# Nanobody mutations at a helix and strand site on an iron chaperone

A tyrosine on a helix of the target, an iron chaperone from Faecalicoccus pleomorphus, meets the starting nanobody's framework, CDR2 and CDR3 alike. Nearby, CDR3 pairs backbone to backbone with a target strand. All structures and outcomes here are computed, not measured.

Target: MDSNKKKPNTIQEYIDSQEPIKREYLYQIKTILQEVLKDAQKRISWGMPTFCKDRNIIHFAATKTHIGLYPGPKAIEIFEKICF

Starting binder: EVQLVESGGGLVQPGGSLRLSCAASGRTFSINNMAWFRQAPGQEREFVAGINLNIGIALYADSVRGRFTNSRDNSKNTLYLQMNSLRAEDTAVYYCAAVLGSGLYIVIGADGFDYWGQGTLVTVSS

Backbone model:
């Protein structure tokens, strides 16, 4: 994370701060999470885009070569049920 | 320790369809991500479609989203790329790539893959 830039306060600001080539993949992940966790709260937590609904917490973030997902245990169960 | 073999390339007219296959062998149990990349003459390899095999999330380059679909046959350790509505700009050598692991991430950069197939040529021409 480049500490010299203004930290994003929203998921959209986070995506806009990323390299252009990564933005299309971040939008795809955002859309998937919106469908899986409908009506979830969206915020920045730990510098990362975050979806929260009840006890389900999922963060996502871009690195150099990949897009990471960081779910809590409850979100993993829901994710497995819907995605598999 | 993983071998990847692509097949299914060929010559097709614009608007046509092809289905590419990538058969994995070796330590296939440990594969975390698989992806398709393509390379046209004089260009760098570009990401086409990728999937995390443990969570089933697939991502697509915008240039192919809506036309190409990843799928798999777990009984055969095979990843497929269904390519519909093909265009001349889809002409390239298509490579299958894989990386081992257990993390919850989708690899989109070529440097994130350790294993590569030999490639299969797709030519879209009228």
């Amino acid at each position: 994370m480049d500490s010299n830039k203004k930290k994003p306060n929203t998921i959209q600001e986070y995506i806009d701060s990323q390299e252009p080539i990564k933005r299309e993949y971040l939008y795809q992940i955002k859309t998937i999470l919106q469908e899986v966790l409908k009506d979830a709260q969206k915020r920045i937590s730990w510098g990362m885009p975050t979806f929260c609904k009840d006890r389900n917490i999922i963060h996502f973030a871009a690195t150099k070569t990949h897009i990471g997902l960081y779910p809590g245990p409850k979100a993993i169960e829901i994710f497995e049920k819907i995605c598999f | 320790e993983v071998q990847l073999v692509e097949s299914g390339g060929g010559l097709v007219q614009p608007g046509g369809s092809l289905r590419l296959s990538c058969a994995a062998s070796g330590r296939t149990f440990s594969i975390n991500n698989m992806a398709w990349f393509r390379q046209a003459p004089g260009q760098e390899r570009e990401f086409v479609a990728g999937i995390n095999l443990n969570i089933g999330i697939a991502l697509y380059a915008d240039s192919v989203r809506g036309r190409f679909t990843n799928s798999r046959d777990n009984s055969k350790n095979t990843l497929y790329l269904q390519m519909n509505s093909l265009r001349a700009e889809d002409t390239a050598v298509y490579y299958c790539a894989a990386v081992l692991g257990s993390g919850l991430y989708i690899v989109i950069g070529a440097d994130g893959f350790d294993y590569w197939g030999q490639g299969t040529l797709v030519t879209v021409s009228s």

Numbering is sequential along each chain. Every step mutates the incumbent, the best binder so far, and is compared with it.

## Step 1. N54S + L104D

With N54S + L104D, the predicted complex seems more loosely bound. In CDR3, D104 keeps the leucine's contacts with target L69 but loses P71, and a carboxylate probably suits this nonpolar patch poorly. In CDR2, S54 gives up a marginal contact with target F84, and neighboring I55 leaves target F79.

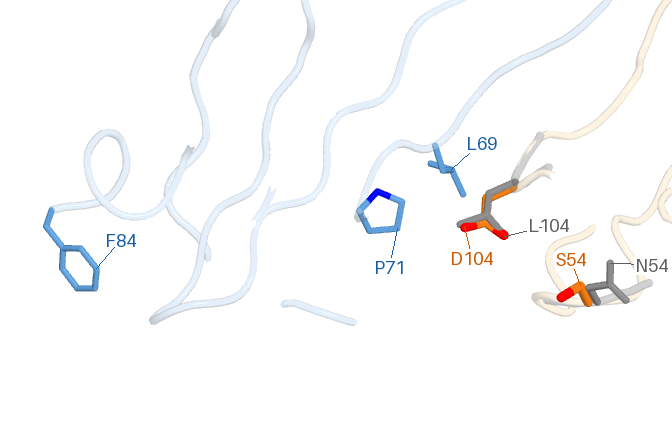
L104D + N54S near target L69, P71 and F84, with old side chains gray, new ones orange and target residues blue. Only one of the repeated predictions is pictured each time, with dashes for its possible hydrogen bonds; some don't hold up in repeat predictions, and the text doesn't count them.

## Step 2. G109A + G112S

G109A + G112S is likely very detrimental to binding. A109 retains its backbone hydrogen bond to target T65 and adds packing there, but binder I108 loses target I67 and I55 loses F79. These CDR3 glycines may allow a loop shape that side chains disturb.

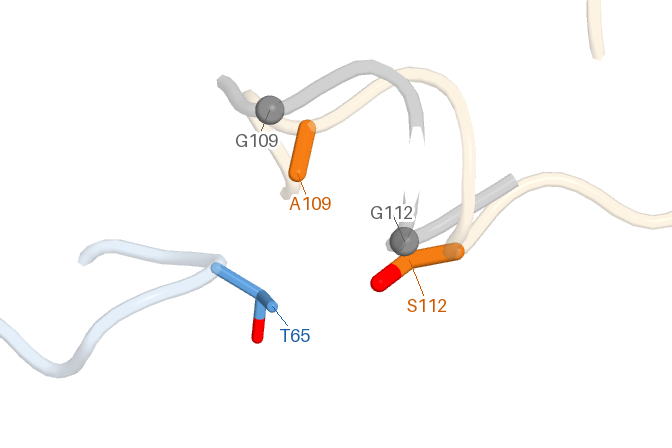
G109A + G112S beside target T65.

## Step 3. L59Y + Y105D

L59Y + Y105D sharply decreases predicted affinity, leaving no reliable pose. In the incumbent, L59 of CDR2 lies against target Y25, Q28 and I29, and Y105 of CDR3 against target H66. Crowding at the helix or lost aromatic packing could be responsible.

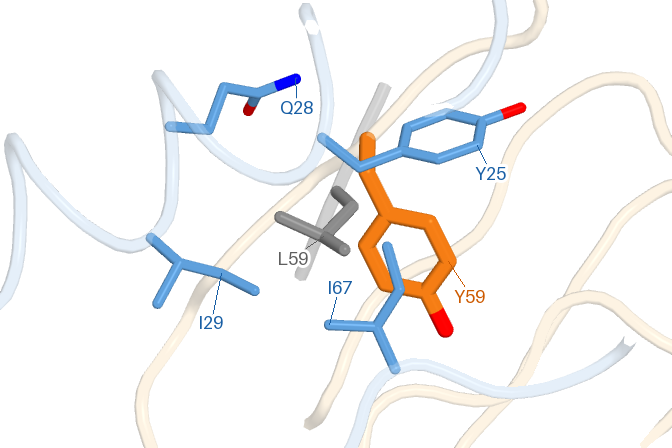
L59Y with target Y25, Q28, I29 and I67.

## Step 4. V107Y + G109Q

The V107Y + G109Q variant's affinity is estimated to be far below the incumbent's. Y107 extends from target H66 to T65, while Q109 trades the glycine's backbone bond with T65 for a hydrogen bond to the target K64 backbone. Binder I108 loses target I67. Disturbed backbone pairing may outweigh the added packing.

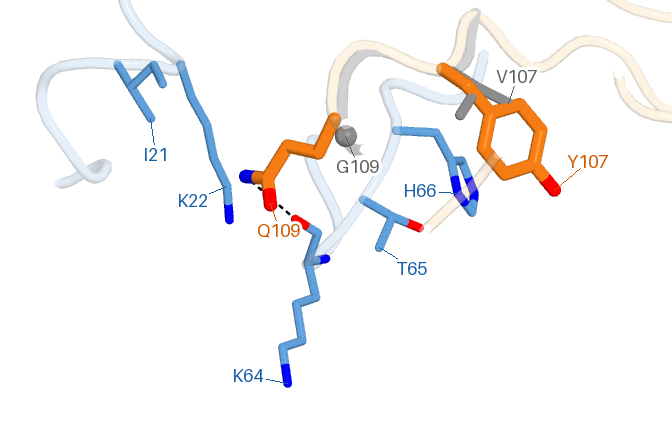
V107Y + G109Q with target K22, K64, T65 and H66.

## Step 5. F29S + I55S

Against the incumbent, F29S + I55S lowers predicted affinity. Position 29 in CDR1 has no lasting target contact in either form. S55 only grazes target F79, where isoleucine packs, and binder L104 loses its backbone bond to target L69. Neither mutation can be blamed alone.

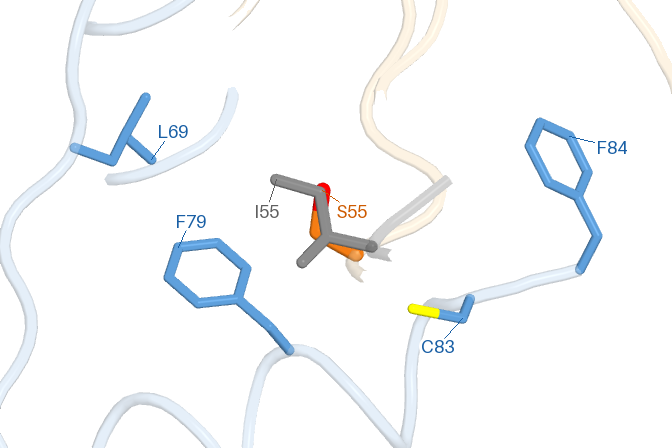
I55S near target L69, F79, C83 and F84.

## Step 6. L59A + I106W

The L59A + I106W variant is probably a much weaker binder, and its placement is uncertain. Alanine removes most of the leucine's surface against the target helix. Tryptophan may crowd the spot where binder I106 pairs with the backbone of target I67.

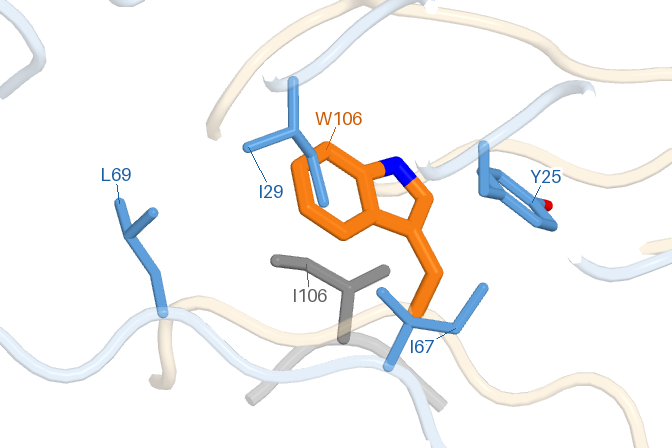
I106W with target Y25, I29, I67 and L69.

## Step 7. I55G + L104G

With I55G + L104G, the modelled complex seems about as tightly bound, and the incumbent stays. Packing on target F79, L69, P71 and I67 is lost, but G104 keeps the backbone bond to L69. New hydrogen bonds from binder N52 and N54 to the backbone of target E80, K81 and I82 may compensate.

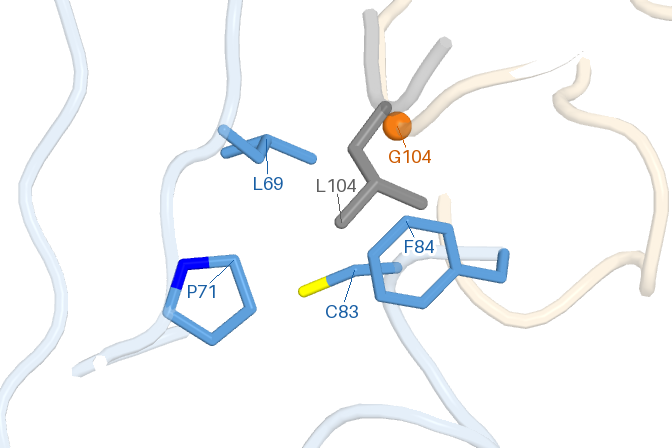
L104G near target L69, P71, C83 and F84.

## Step 8. L53W + G112T

L53W + G112T is likely highly unfavorable for binding. W53 in CDR2 loses a faint contact with target F84, and T112, like glycine, only brushes target T65. Target I67 exchanges binder I108 for L59. These modest changes do not explain so large a drop.

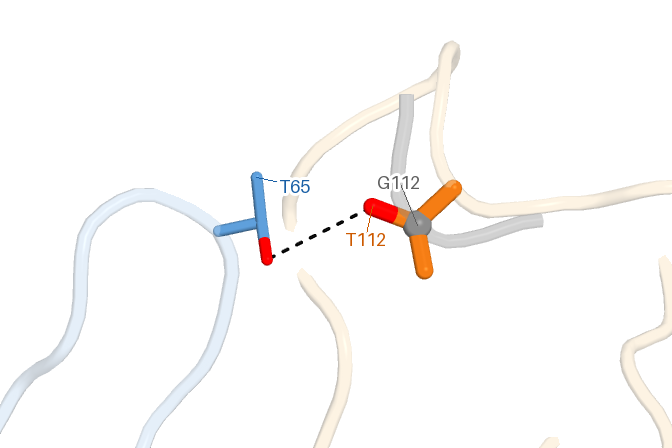
G112T beside target T65.

## Step 9. N54Y + I55G + L59D + V107I

N54Y + I55G + L59D + V107I greatly decreases computed affinity, and no dependable pose emerges. D59 is a plausible cause, since it brings a negative charge to the largely nonpolar surface of target Y25 and I29, close to acidic E24. The accompanying mutations prevent a firm assignment.

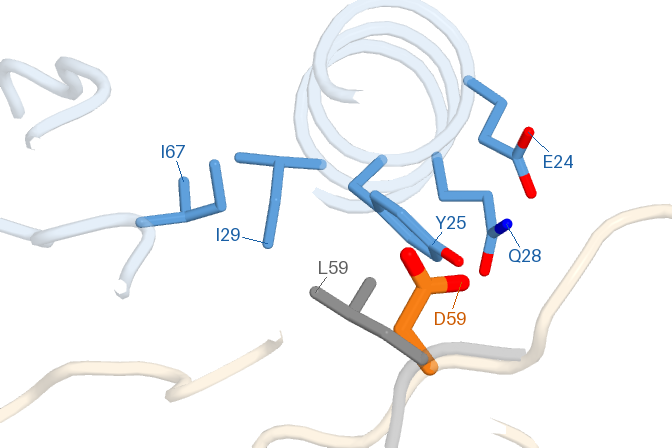
L59D, overlaid on the incumbent's pose, with target E24, Y25, Q28, I29 and I67.

## Step 10. I55K + I108S

Affinity for I55K + I108S is estimated to be far lower than the incumbent's, with the pose unresolved. Binder I108 bridges target Y25 on the helix and I67 on the strand, a role for which serine is probably too small and polar. K55 also puts a charge where isoleucine meets target F79.

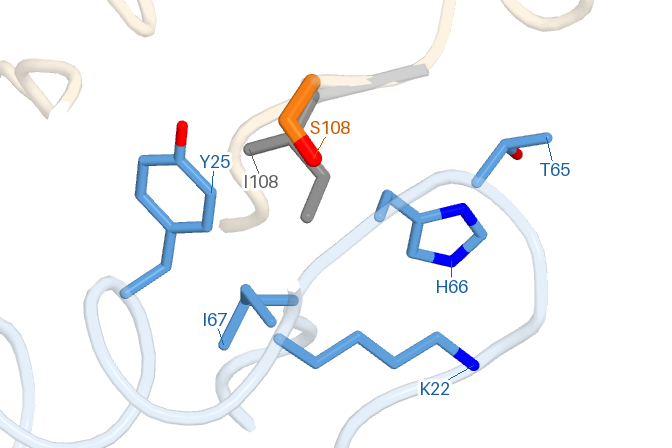
I108S, overlaid on the incumbent's pose, with target K22, Y25, T65, H66 and I67.

## Step 11. I57L + L59V + Y105V + V107P

I57L + L59V + Y105V + V107P lowers predicted affinity steeply. The binder shifts: position 57 moves from target I32 and F79 to Q28 and I29, and V59 slides toward E24. P107 largely releases target H66. Framework Y60 and R65 lose target Q28, which a new salt bridge from R65 to target E24 apparently cannot offset.

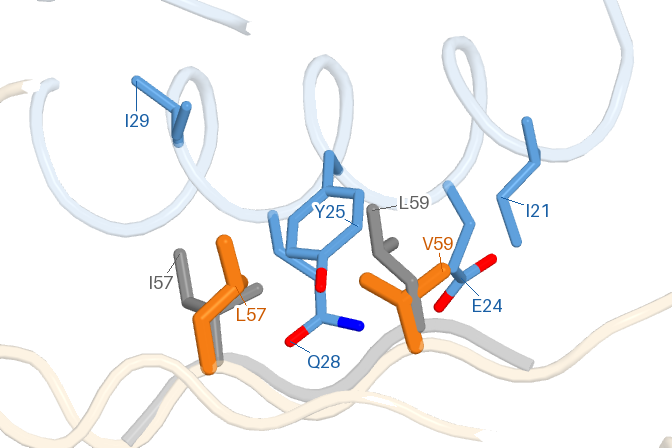
L59V + I57L, with the old binder overlaid on the new pose, near target E24, Y25, Q28 and I29.

## Step 12. I55S + L104G + Y105G + D111G

Versus the incumbent, I55S + L104G + Y105G + D111G is probably the weaker binder. Packing on target F79, P71 and H66 disappears, as does the backbone bond from position 104 to target L69. Consecutive glycines may leave CDR3 too flexible to pair fully with the strand.

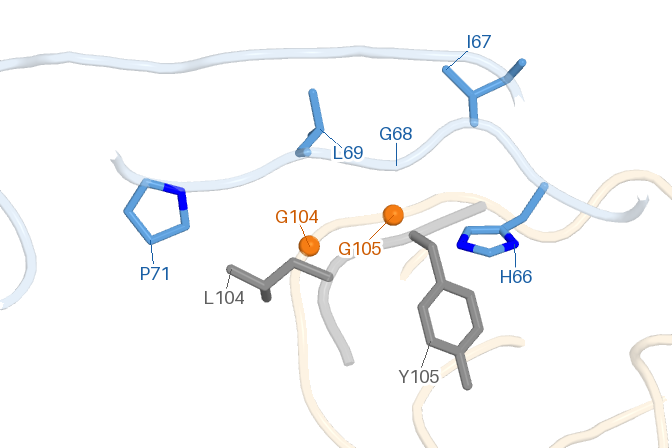
L104G + Y105G along target H66, I67, G68, L69 and P71.

## Step 13. L53V + L104R

With L53V + L104R, the predicted complex seems less tightly bound. R104 preserves the backbone bond to target L69 and touches P71 and I76, but no longer packs on L69. Its charged tip may fit these nonpolar residues poorly. V53 loses a marginal contact with target F84.

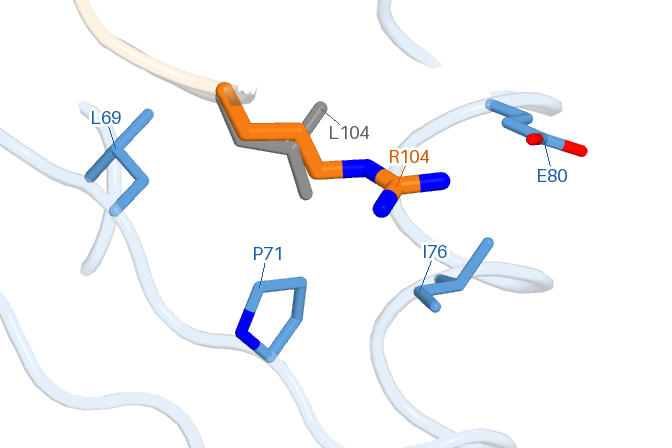
L104R with target L69, P71, I76 and E80.

## Step 14. F29S + L53V + I55S + A58T

F29S + L53V + I55S + A58T is likely detrimental to binding. S55 leaves target F79 and V53 leaves F84, while T58, like alanine, only skims Q28 and I32. A thinner CDR2 interface may contribute, although step 7 tolerates losing F79.

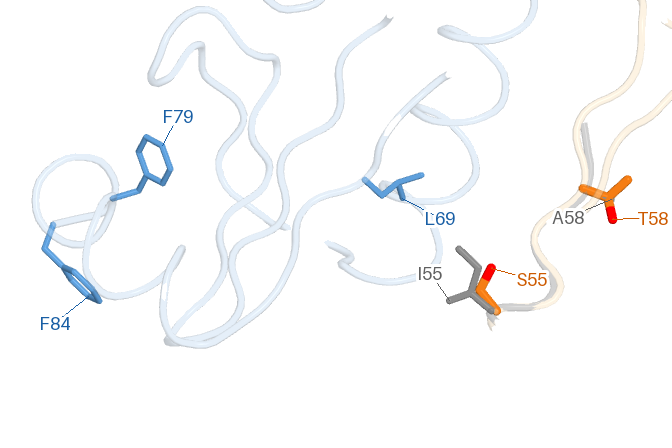
I55S + A58T near target L69, F79 and F84.

## Step 15. N54D + I55S + L104G + Y105G

N54D + I55S + L104G + Y105G strongly decreases modelled affinity. As in step 12, the binder loses packing on target F79, P71 and H66 and the backbone bond to L69. D54 scarcely reaches target F84, so the contacts leave the deeper drop unexplained.

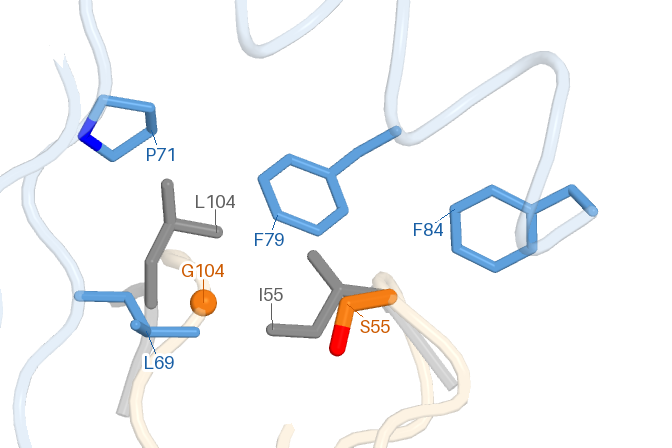
I55S + L104G with target L69, P71, F79 and F84.

## Step 16. A58Q + I108F

The A58Q + I108F variant's affinity is estimated to be higher, and it becomes the incumbent. F108 keeps target Y25, I67 and the backbone bond to T65, and adds packing on K22, K64, T65 and H66. Its ring probably fills the space between helix and strand better than isoleucine. Q58 remains peripheral, though its share is not isolated, and binder I55 loses target F79.

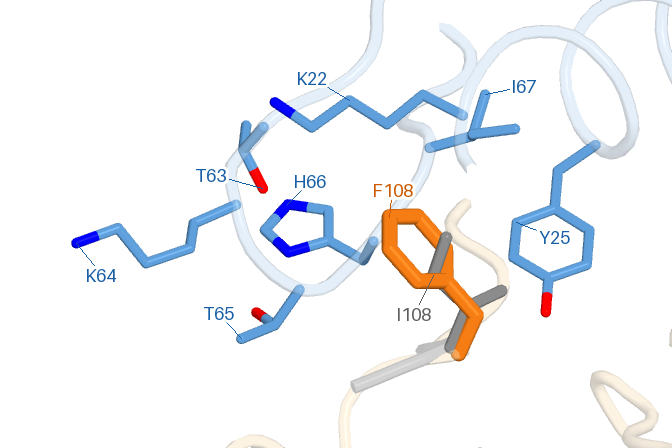
I108F among target K22, Y25, K64, T65, H66 and I67.

## Step 17. N52L + I57L + L104W + D111R

N52L + I57L + L104W + D111R raises predicted affinity over the incumbent and is carried forward. W104 retains target L69 and P71 and spreads onto I58, I76 and F79, a nonpolar patch plausibly suited to its broad ring. L57 keeps target I32 and exchanges L69 for I29 and F84, while L52 brushes L69. R111 sits near like-charged target K64, so not every mutation necessarily helps.

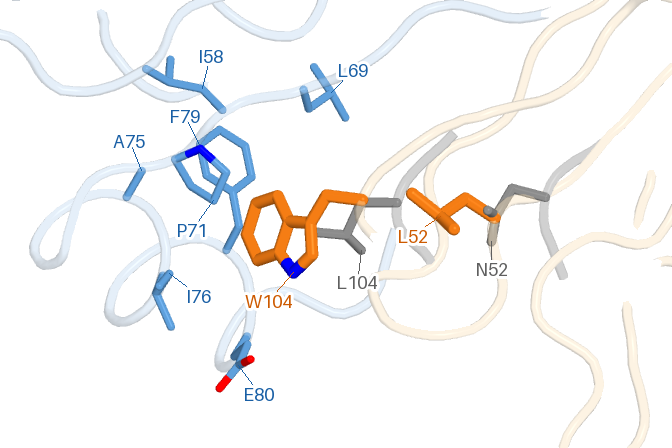
L104W + N52L with target I58, L69, P71, I76 and F79.

## Step 18. I55T + Y105F + I106F + R111N

Versus the incumbent, I55T + Y105F + I106F + R111N probably binds far more weakly. T55, F105 and F106 keep their predecessors' contacts with target F79, H66 and I67, respectively, and N111 removes the charge near K64. However, binder V107 loses target H66 and F108 loses K64, perhaps because a ring at 106 displaces the loop.

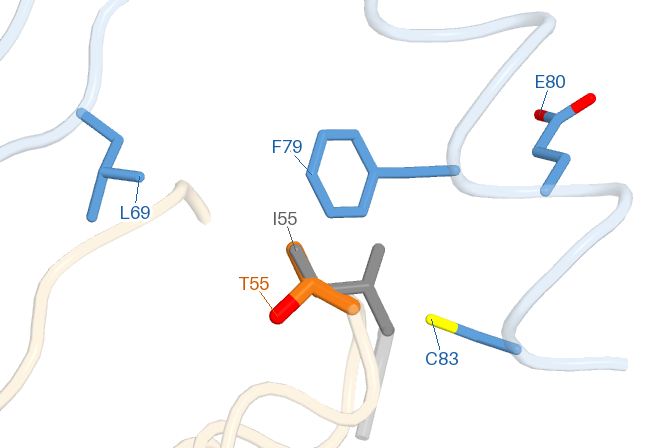
I55T near target L69, F79, E80 and C83.

## Final design and site preferences

The best design comes from step 17 and carries N52L + I57L + A58Q + L104W + I108F + D111R. It has a confidently modelled interface and is predicted to bind far better than the start.

Final binder: EVQLVESGGGLVQPGGSLRLSCAASGRTFSINNMAWFRQAPGQEREFVAGILLNIGLQLYADSVRGRFTNSRDNSKNTLYLQMNSLRAEDTAVYYCAAVLGSGWYIVFGARGFDYWGQGTLVTVSS

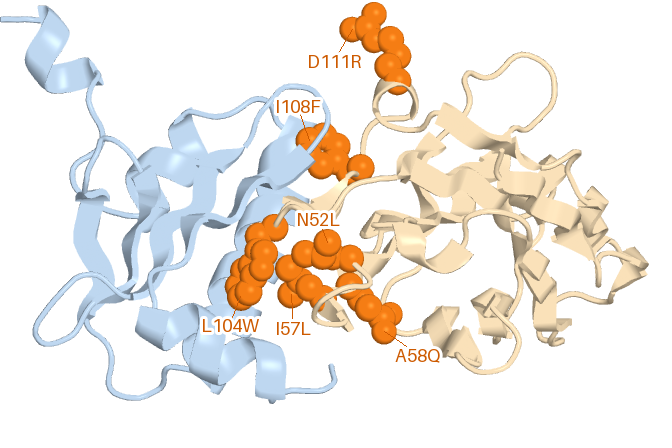
The final complex, target pale blue and binder pale orange, with side chains that differ from the start as orange spheres.

The predictions favor a CDR3 whose backbone pairs with target L69, I67 and T65, with an aromatic side chain near each end: W104 on the patch around target P71 and F79, and F108 between target Y25 and the strand. Binder Y105 and V107 cover target H66. On the helix, they favor aliphatic residues at binder 57 and 59, particularly L59, supported by framework F47, Y60, D62 and R65 against target E24, Y25 and Q28.

Variants with a charge at binder 104, serine at 108, an aromatic at 106, glycines at both 104 and 105, or any tested replacement of L59, G109 or G112 are disfavored. Because mutations always come in combination, these single-position preferences remain inferences.